Mutating a minibinder against 2-hydroxychromene-2-carboxylate isomerase

Target, from Paramagnetospirillum: MTQPVEFYFDFASPYGYFASLEVDELVAAFGREVAWKPIMIGSAFKASGNLPLVSQPMKGEYSRHDWERVARLMGAPYRLPDPFPVPALPPSRAYWWLEGRDKDLARSYARAVYLAYFAENMDISSPEVACALGVPLGIDPDEMAAAIQSPQWKGRLKEETEAAIAKGVFGSPFFLVDGEGFWGADRLWMVGAWLEKGGW

Starting binder, 73 residues: MDLKELVESLIKNRGYIVSLYEARKNKKIIKEVMEAGEEELSEEQMDQLQKIYNQLEMFLELIDKAQKKKGRR

Modelled complex:
Amino acid sequence: MTQPVEFYFDFASPYGYFASLEVDELVAAFGREVAWKPIMIGSAFKASGNLPLVSQPMKGEYSRHDWERVARLMGAPYRLPDPFPVPALPPSRAYWWLEGRDKDLARSYARAVYLAYFAENMDISSPEVACALGVPLGIDPDEMAAAIQSPQWKGRLKEETEAAIAKGVFGSPFFLVDGEGFWGADRLWMVGAWLEKGGW
Amino acid sequence: MDLKELVESLIKNRGYIVSLYEARKNKKIIKEVMEAGEEELSEEQMDQLQKIYNQLEMFLELIDKAQKKKGRR
Repeated sequence: MTQPVEFYFDFASPYGYFASLEVDELVAAFGREVAWKPIMIGSAFKASGNLPLVSQPMKGEYSRHDWERVARLMGAPYRLPDPFPVPALPPSRAYWWLEGRDKDLARSYARAVYLAYFAENMDISSPEVACALGVPLGIDPDEMAAAIQSPQWKGRLKEETEAAIAKGVFGSPFFLVDGEGFWGADRLWMVGAWLEKGGW
Repeated sequence: MDLKELVESLIKNRGYIVSLYEARKNKKIIKEVMEAGEEELSEEQMDQLQKIYNQLEMFLELIDKAQKKKGRR
């Protein structure tokens, strides 16, 4: 029995978005599945005392430039949204609510949230936007609104974020492959090599 | 692309549309297909297209309300 590759991400992360466009196909090539795990990476920053990349003078400028060129290289739809970043609590809570019901539906919703933010400049911190994004997928917006506000799904997102931090997740995207950690979209090639070779 | 292929694509994608432009475009296409293809489409296909049309209509309405609530756009 093989464990899924774990894909930790924050919906407000541009590198998380780029990874989300490739991770399933990459991992499926090796007969493995991906467990998508949205978390609030800002909590990891507070716990460690680190600063987000975008807030740093030279690294922030580099990152804004790099996101544009990664998108061009990939042919991915992308523009830096305004406002950026936002606390993506509604869609992250909605994801965990959906994941318990239908993992494929939850994944489709996560893709929609990412595209809405980085391709369409929608405010994904809005509960109303988060609920609307599920409608084309057949998800009842009133049910989602209730889930987003519920103590159960607020608690689940907190638990998943804390569990990720305890496993050593400190950034987005972050991959765990049989316990081996890889940080960054630019490590997906190494995730593939690790799956192919069984480690080294 | 022929009508059968177009209908299959519209149904298969199930409205994974997050763009306002694509939502309006697909809504229009679906309406036109249902009107033009009534005698060629099965009852099941017509029901599926009507459902997708209604979902896109609700999506557009909800996004419009969310944008107006913020007082900009």

All structures and outcomes below were computed, and none was tested experimentally.

1. The first mutation was M58K, in the binder's third helix, where methionine lay against target V135 and P141. It had an essentially neutral influence on predicted binding, and the starting design remained the incumbent. Lysine lost P141 but kept V135, perhaps because its hydrocarbon stem could partly substitute for methionine.

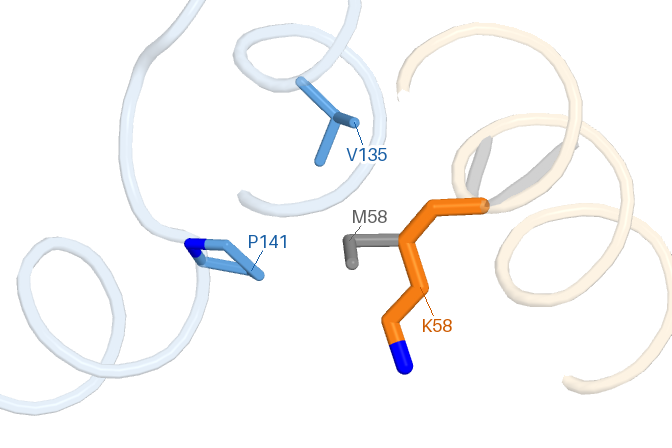
M58K beside target V135 and P141, with the old side chain gray, the new one orange and target residues blue. The close-ups each come from a single predicted structure, whose polar contacts are dashed; the discussion ignores those that don't recur across predictions.

2. This mutant combined Y16E in the binder's loop, N26M in its second helix and A66L in its third. Y16 and N26 had no lasting target contact, while A66 grazed target E128 and V129. Binding-wise, the variant was predicted to be improved, and it became the incumbent. L66 settled against E128 and V129, E16 brushed target R111, and M26 made no steady contact. The pose shifted, giving binder R14 a hydrogen bond to the target's V135 backbone and the binder's G15 backbone one to target S108, while contacts with target E120 and P141 lapsed. Leucine plausibly filled space that alanine could not, but credit could not be assigned to any one mutation.

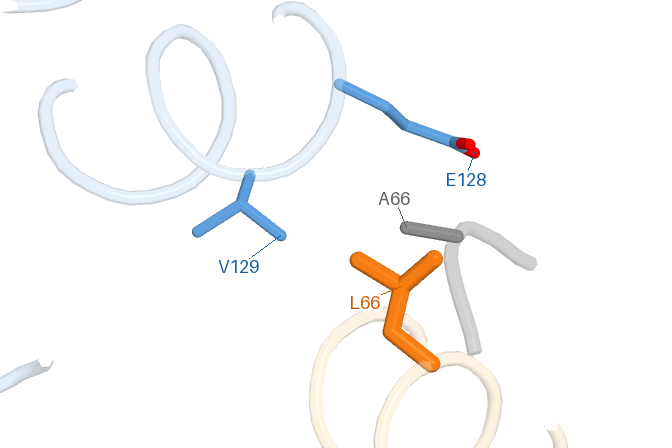
A66L beside target E128 and V129.

3. V18S replaced a binder loop valine that rested on target S108, R111, A112 and L115. The mutant was predicted to bind much more loosely than the incumbent. No reliable placement on the target emerged. In this background, a small polar serine probably could not replace valine's hydrophobic contact with A112 and L115.

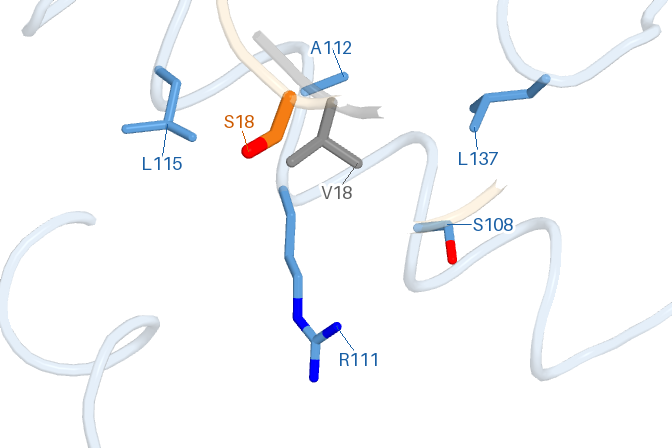
V18S with target S108, R111, A112, L115 and L137.

4. G15F altered the loop glycine whose backbone hydrogen-bonded to target S108. The variant behaved as a compromised binder in the prediction and was dropped. Its pose was uncertain. A bulky ring may have been hard to accommodate in the loop as it was then arranged.

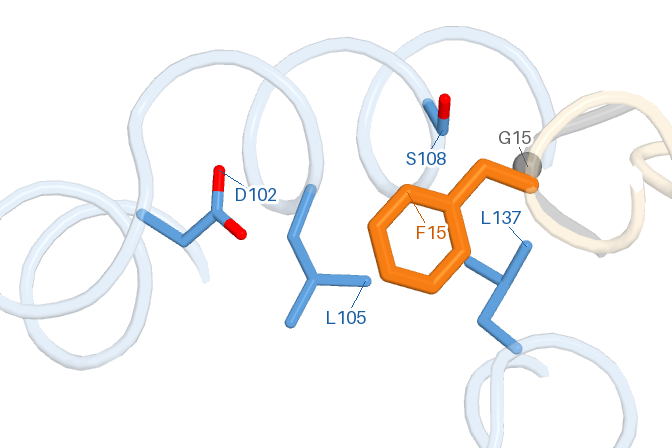
G15F with target D102, L105, S108 and L137.

5. R14L, V18P and K65Y came together. Binder R14 had hydrogen-bonded to the target backbone at V135 and P136, V18 had covered the patch around A112 and L115, and K65 had no steady partner. The sequence was predicted to bind far more loosely. It had no dependable pose. Leucine lacks arginine's hydrogen-bonding group and proline constrains the backbone, so either could have unsettled the loop, but their effects were not separated.

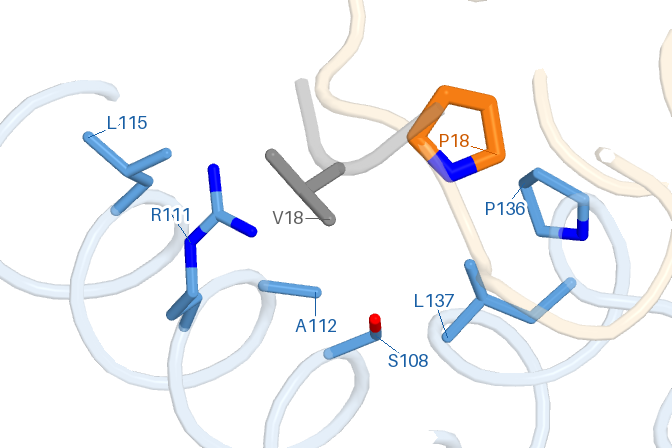
V18P, laid onto the earlier design's pose, with target S108, R111, A112, L115, P136 and L137.

6. L66K put a charged side chain where the binder's leucine lay on target E128 and V129. The prediction was a large regression from the incumbent. The binder could not be placed with confidence. Although lysine might have paired with E128, the result suggested that nonpolar contact at V129 mattered more.

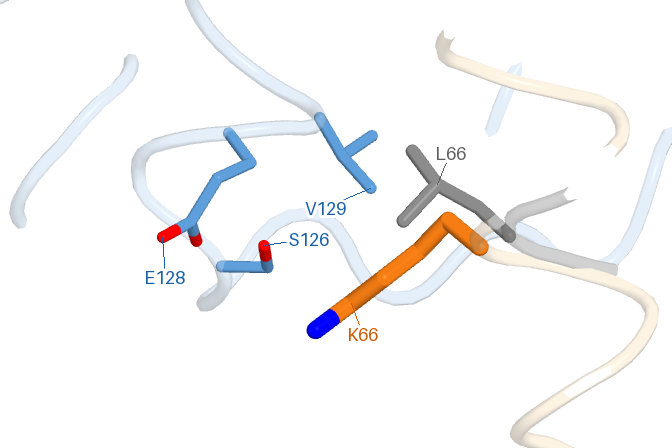
L66K with target S126, E128 and V129.

7. L60I changed a third-helix residue that had no steady contact with the target. The mutation favored predicted binding and was carried forward. I60 also stayed off the interface, but the pose moved. Binder V18 now reached target A116 and L133, and S19 regained E120, while the hydrogen bonds from R14 to V135 and from G15 to S108 disappeared. The effect was presumably indirect, perhaps through the packing of the binder's own helices.

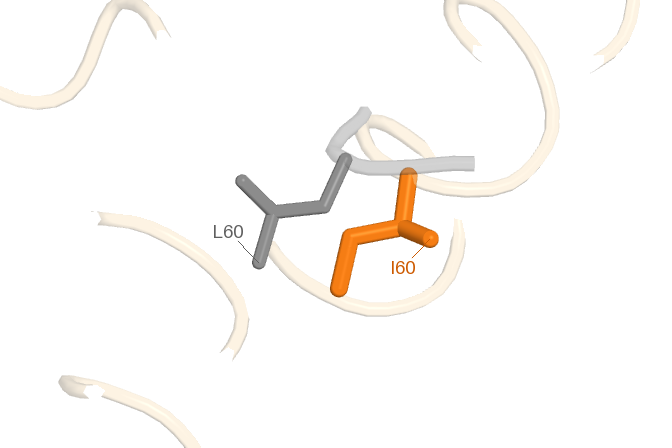
L60I, with no target residue close enough to be drawn.

8. V18S was tried in the new incumbent, where valine sat on target A112, L115, A116 and L133. Predicted binding was severely impaired. Serine kept the other partners but lost L133, and binder R14 lost a hydrogen bond to the target's P136 backbone. Reduced cover of this nonpolar patch was a likely cost, with too little gained elsewhere to offset it.

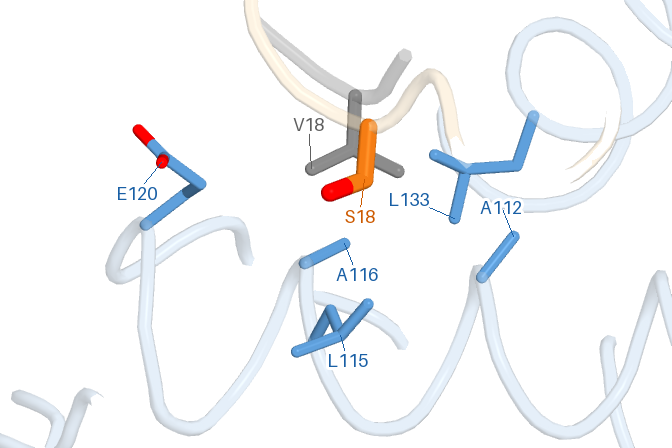
V18S with target A112, L115, A116, E120 and L133.

9. The next mutant carried R14K, V18A and L62R. Binder R14 had touched target P136 and hydrogen-bonded to its backbone, V18 had occupied the patch around L115 and L133, and L62 had rested on A132. It was predicted to bind far more loosely than the incumbent. No trustworthy pose was found. Shrinking one hydrophobic side chain while putting a charge in place of another could have weakened both the loop and helix contacts, although no single mutation could be blamed.

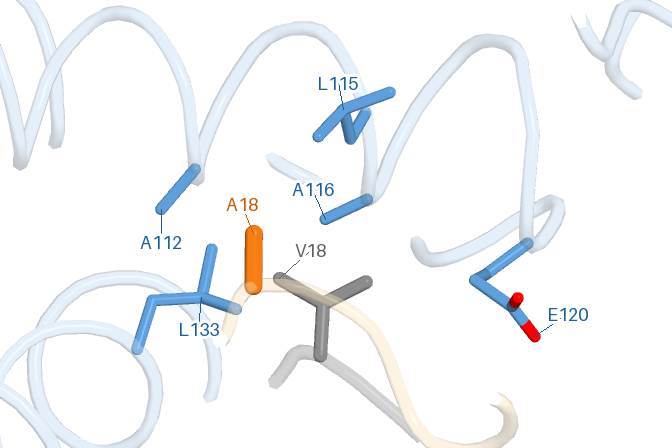
V18A with target A112, L115, A116, E120 and L133.

10. S19Y enlarged the binder loop serine that lay against target E120. The variant was modelled as a badly compromised binder. Its position on the target was unresolved. The tyrosine ring may simply have been too large for the space beside E120.

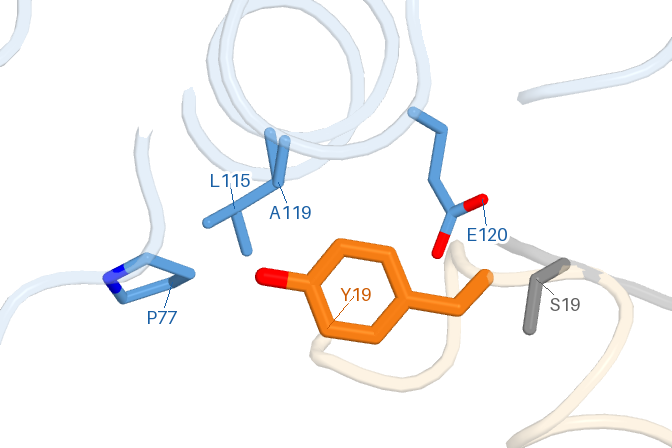
S19Y with target P77, L115, A119 and E120.

11. Q55N shortened a third-helix side chain that touched target V135. The sequence was predicted to bind more tightly and became the incumbent. Asparagine kept V135, while binder R14 let go of target P136 and I63 let go of A132. The contacts did not explain the gain, though it suggested that R14's bond to P136 was dispensable.

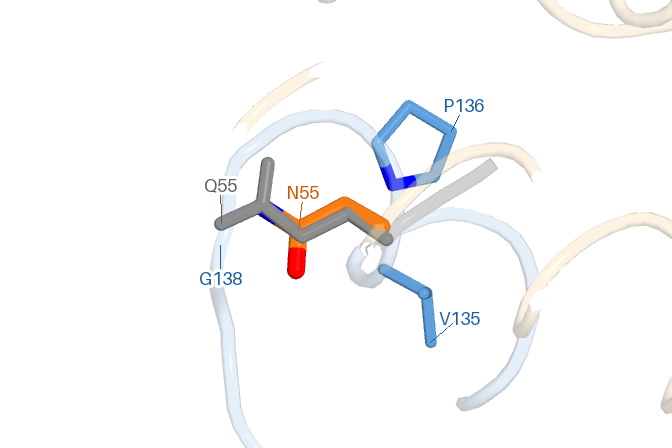
Q55N with target V135, P136 and G138.

12. V18S, R24K and M58K were combined. Binder V18 had contacted target A112, L115, A116 and L133, M58 had contacted V135 and P141, and R24, in the second helix, had no lasting partner. The computed result was a steep regression. S18 retained only L115 and A116, K58 kept methionine's partners, and K24 stayed off the interface. Given its earlier results alone, V18S was the likeliest cause.

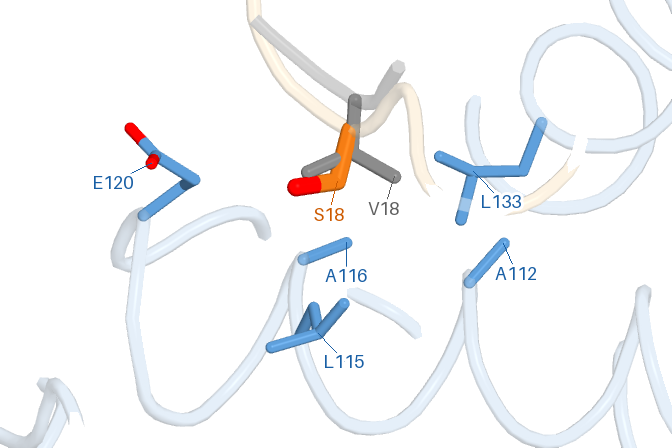
V18S with target A112, L115, A116, E120 and L133.

13. V18S and M58K were next joined by N13K, at a loop position with no steady target contact. V18 and M58 started from the same contacts as before. The combination disfavored predicted binding, though less severely than the previous mutant. K13 found no partner, S18 again held only L115 and A116, and K58 lost P141. Binder I63 gained target M122 and A132, which may have softened the loss.

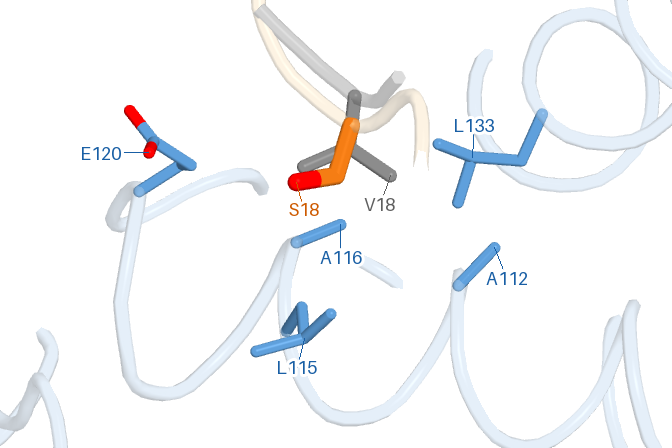
V18S with target A112, L115, A116, E120 and L133.

14. This mutant contained R14K, N55R and L66P. In the incumbent, R14 lay on target L137, N55 on V135, and L66 on E128 and V129. Predicted binding was impaired. K14 only skimmed target S108 and L137, R55 extended to P136 and G138, and P66 made no steady contact. Losing leucine's contacts, along with proline's tendency to break helices, may have outweighed arginine's longer reach.

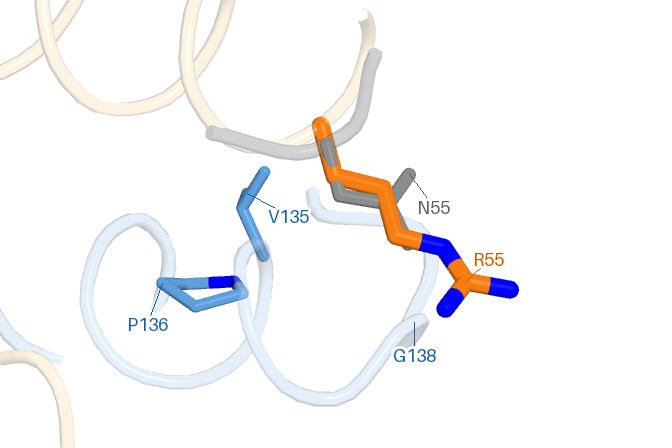
N55R with target V135, P136 and G138.

15. A36E changed a second-helix alanine with no lasting target contact. The mutant was predicted to bind about as well as the incumbent and was not retained. Glutamate made no steady contact either, consistent with a position away from the interface.

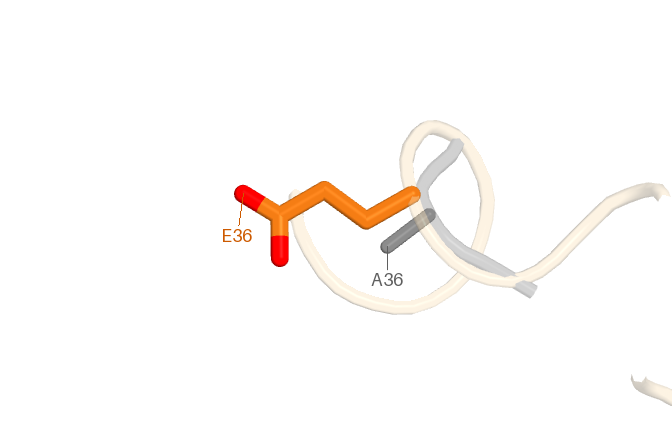
A36E, with no target residue close enough to be drawn.

16. N13K, G15F and V18S were made together in the loop. N13 had no steady partner, G15 grazed target A112 and L137, and V18 covered A112, L115, A116 and L133. The variant behaved as an improved binder in the prediction and replaced the incumbent. F15 lay against target P136, S18 held L115 and A116, and K13 stayed free. Binder R14 gained a salt bridge with target D102 and contacts with L105 and S108, while L56 lost P136 and F59 lost V135. G15F and V18S had each fared poorly alone in earlier backgrounds. Here the ring on P136 and the new R14 contacts may have compensated for the missing valine, but no mutation's share was isolated.

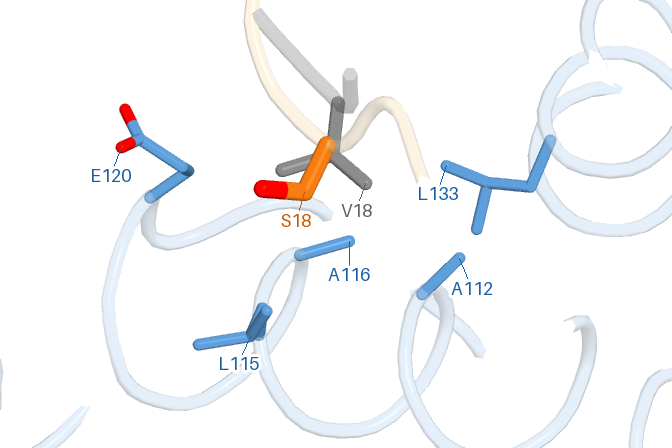
V18S with target A112, L115, A116, E120 and L133.

The best design overall was mutant 16, which carried N13K, G15F, Y16E, V18S, N26M, Q55N, L60I and A66L. It had a confidently modelled interface and was predicted to bind far better than the start.

Final sequence: MDLKELVESLIKKRFEISSLYEARKMKKIIKEVMEAGEEELSEEQMDQLQKIYNNLEMFIELIDKLQKKKGRR

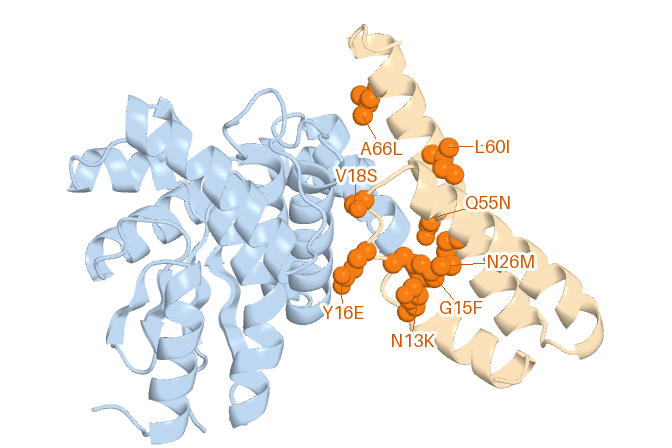
The final complex, with the target pale blue, the binder pale orange and side chains that differ from the start as orange spheres.

Against this target, the predictions favored a third helix presenting mostly hydrophobic side chains. Binder M58 lay on target V135 and P141, F59 on A132, L133 and P136, L62 on A132, I63 on M122 and A132, and L66 on E128 and V129. Asparagine was preferred to glutamine at position 55, and isoleucine to leucine at the noncontacting position 60. Lysine was tolerated alone at 58 but strongly disfavored at 66, where proline also appeared in a poorer mutant.

In the binder's loop, the favored design used complementary charges: R14 paired with target D102, and E16 paired with R111 while hydrogen-bonding to S108. Nonpolar F15 and I17 covered target P136, and a small serine suited position 19 beside E120, where tyrosine was best avoided. Position 18, facing target L115 and A116, favored valine except when serine came with both K13 and F15. The predictions therefore supported those loop mutations as a set, and argued against introducing G15F or V18S alone.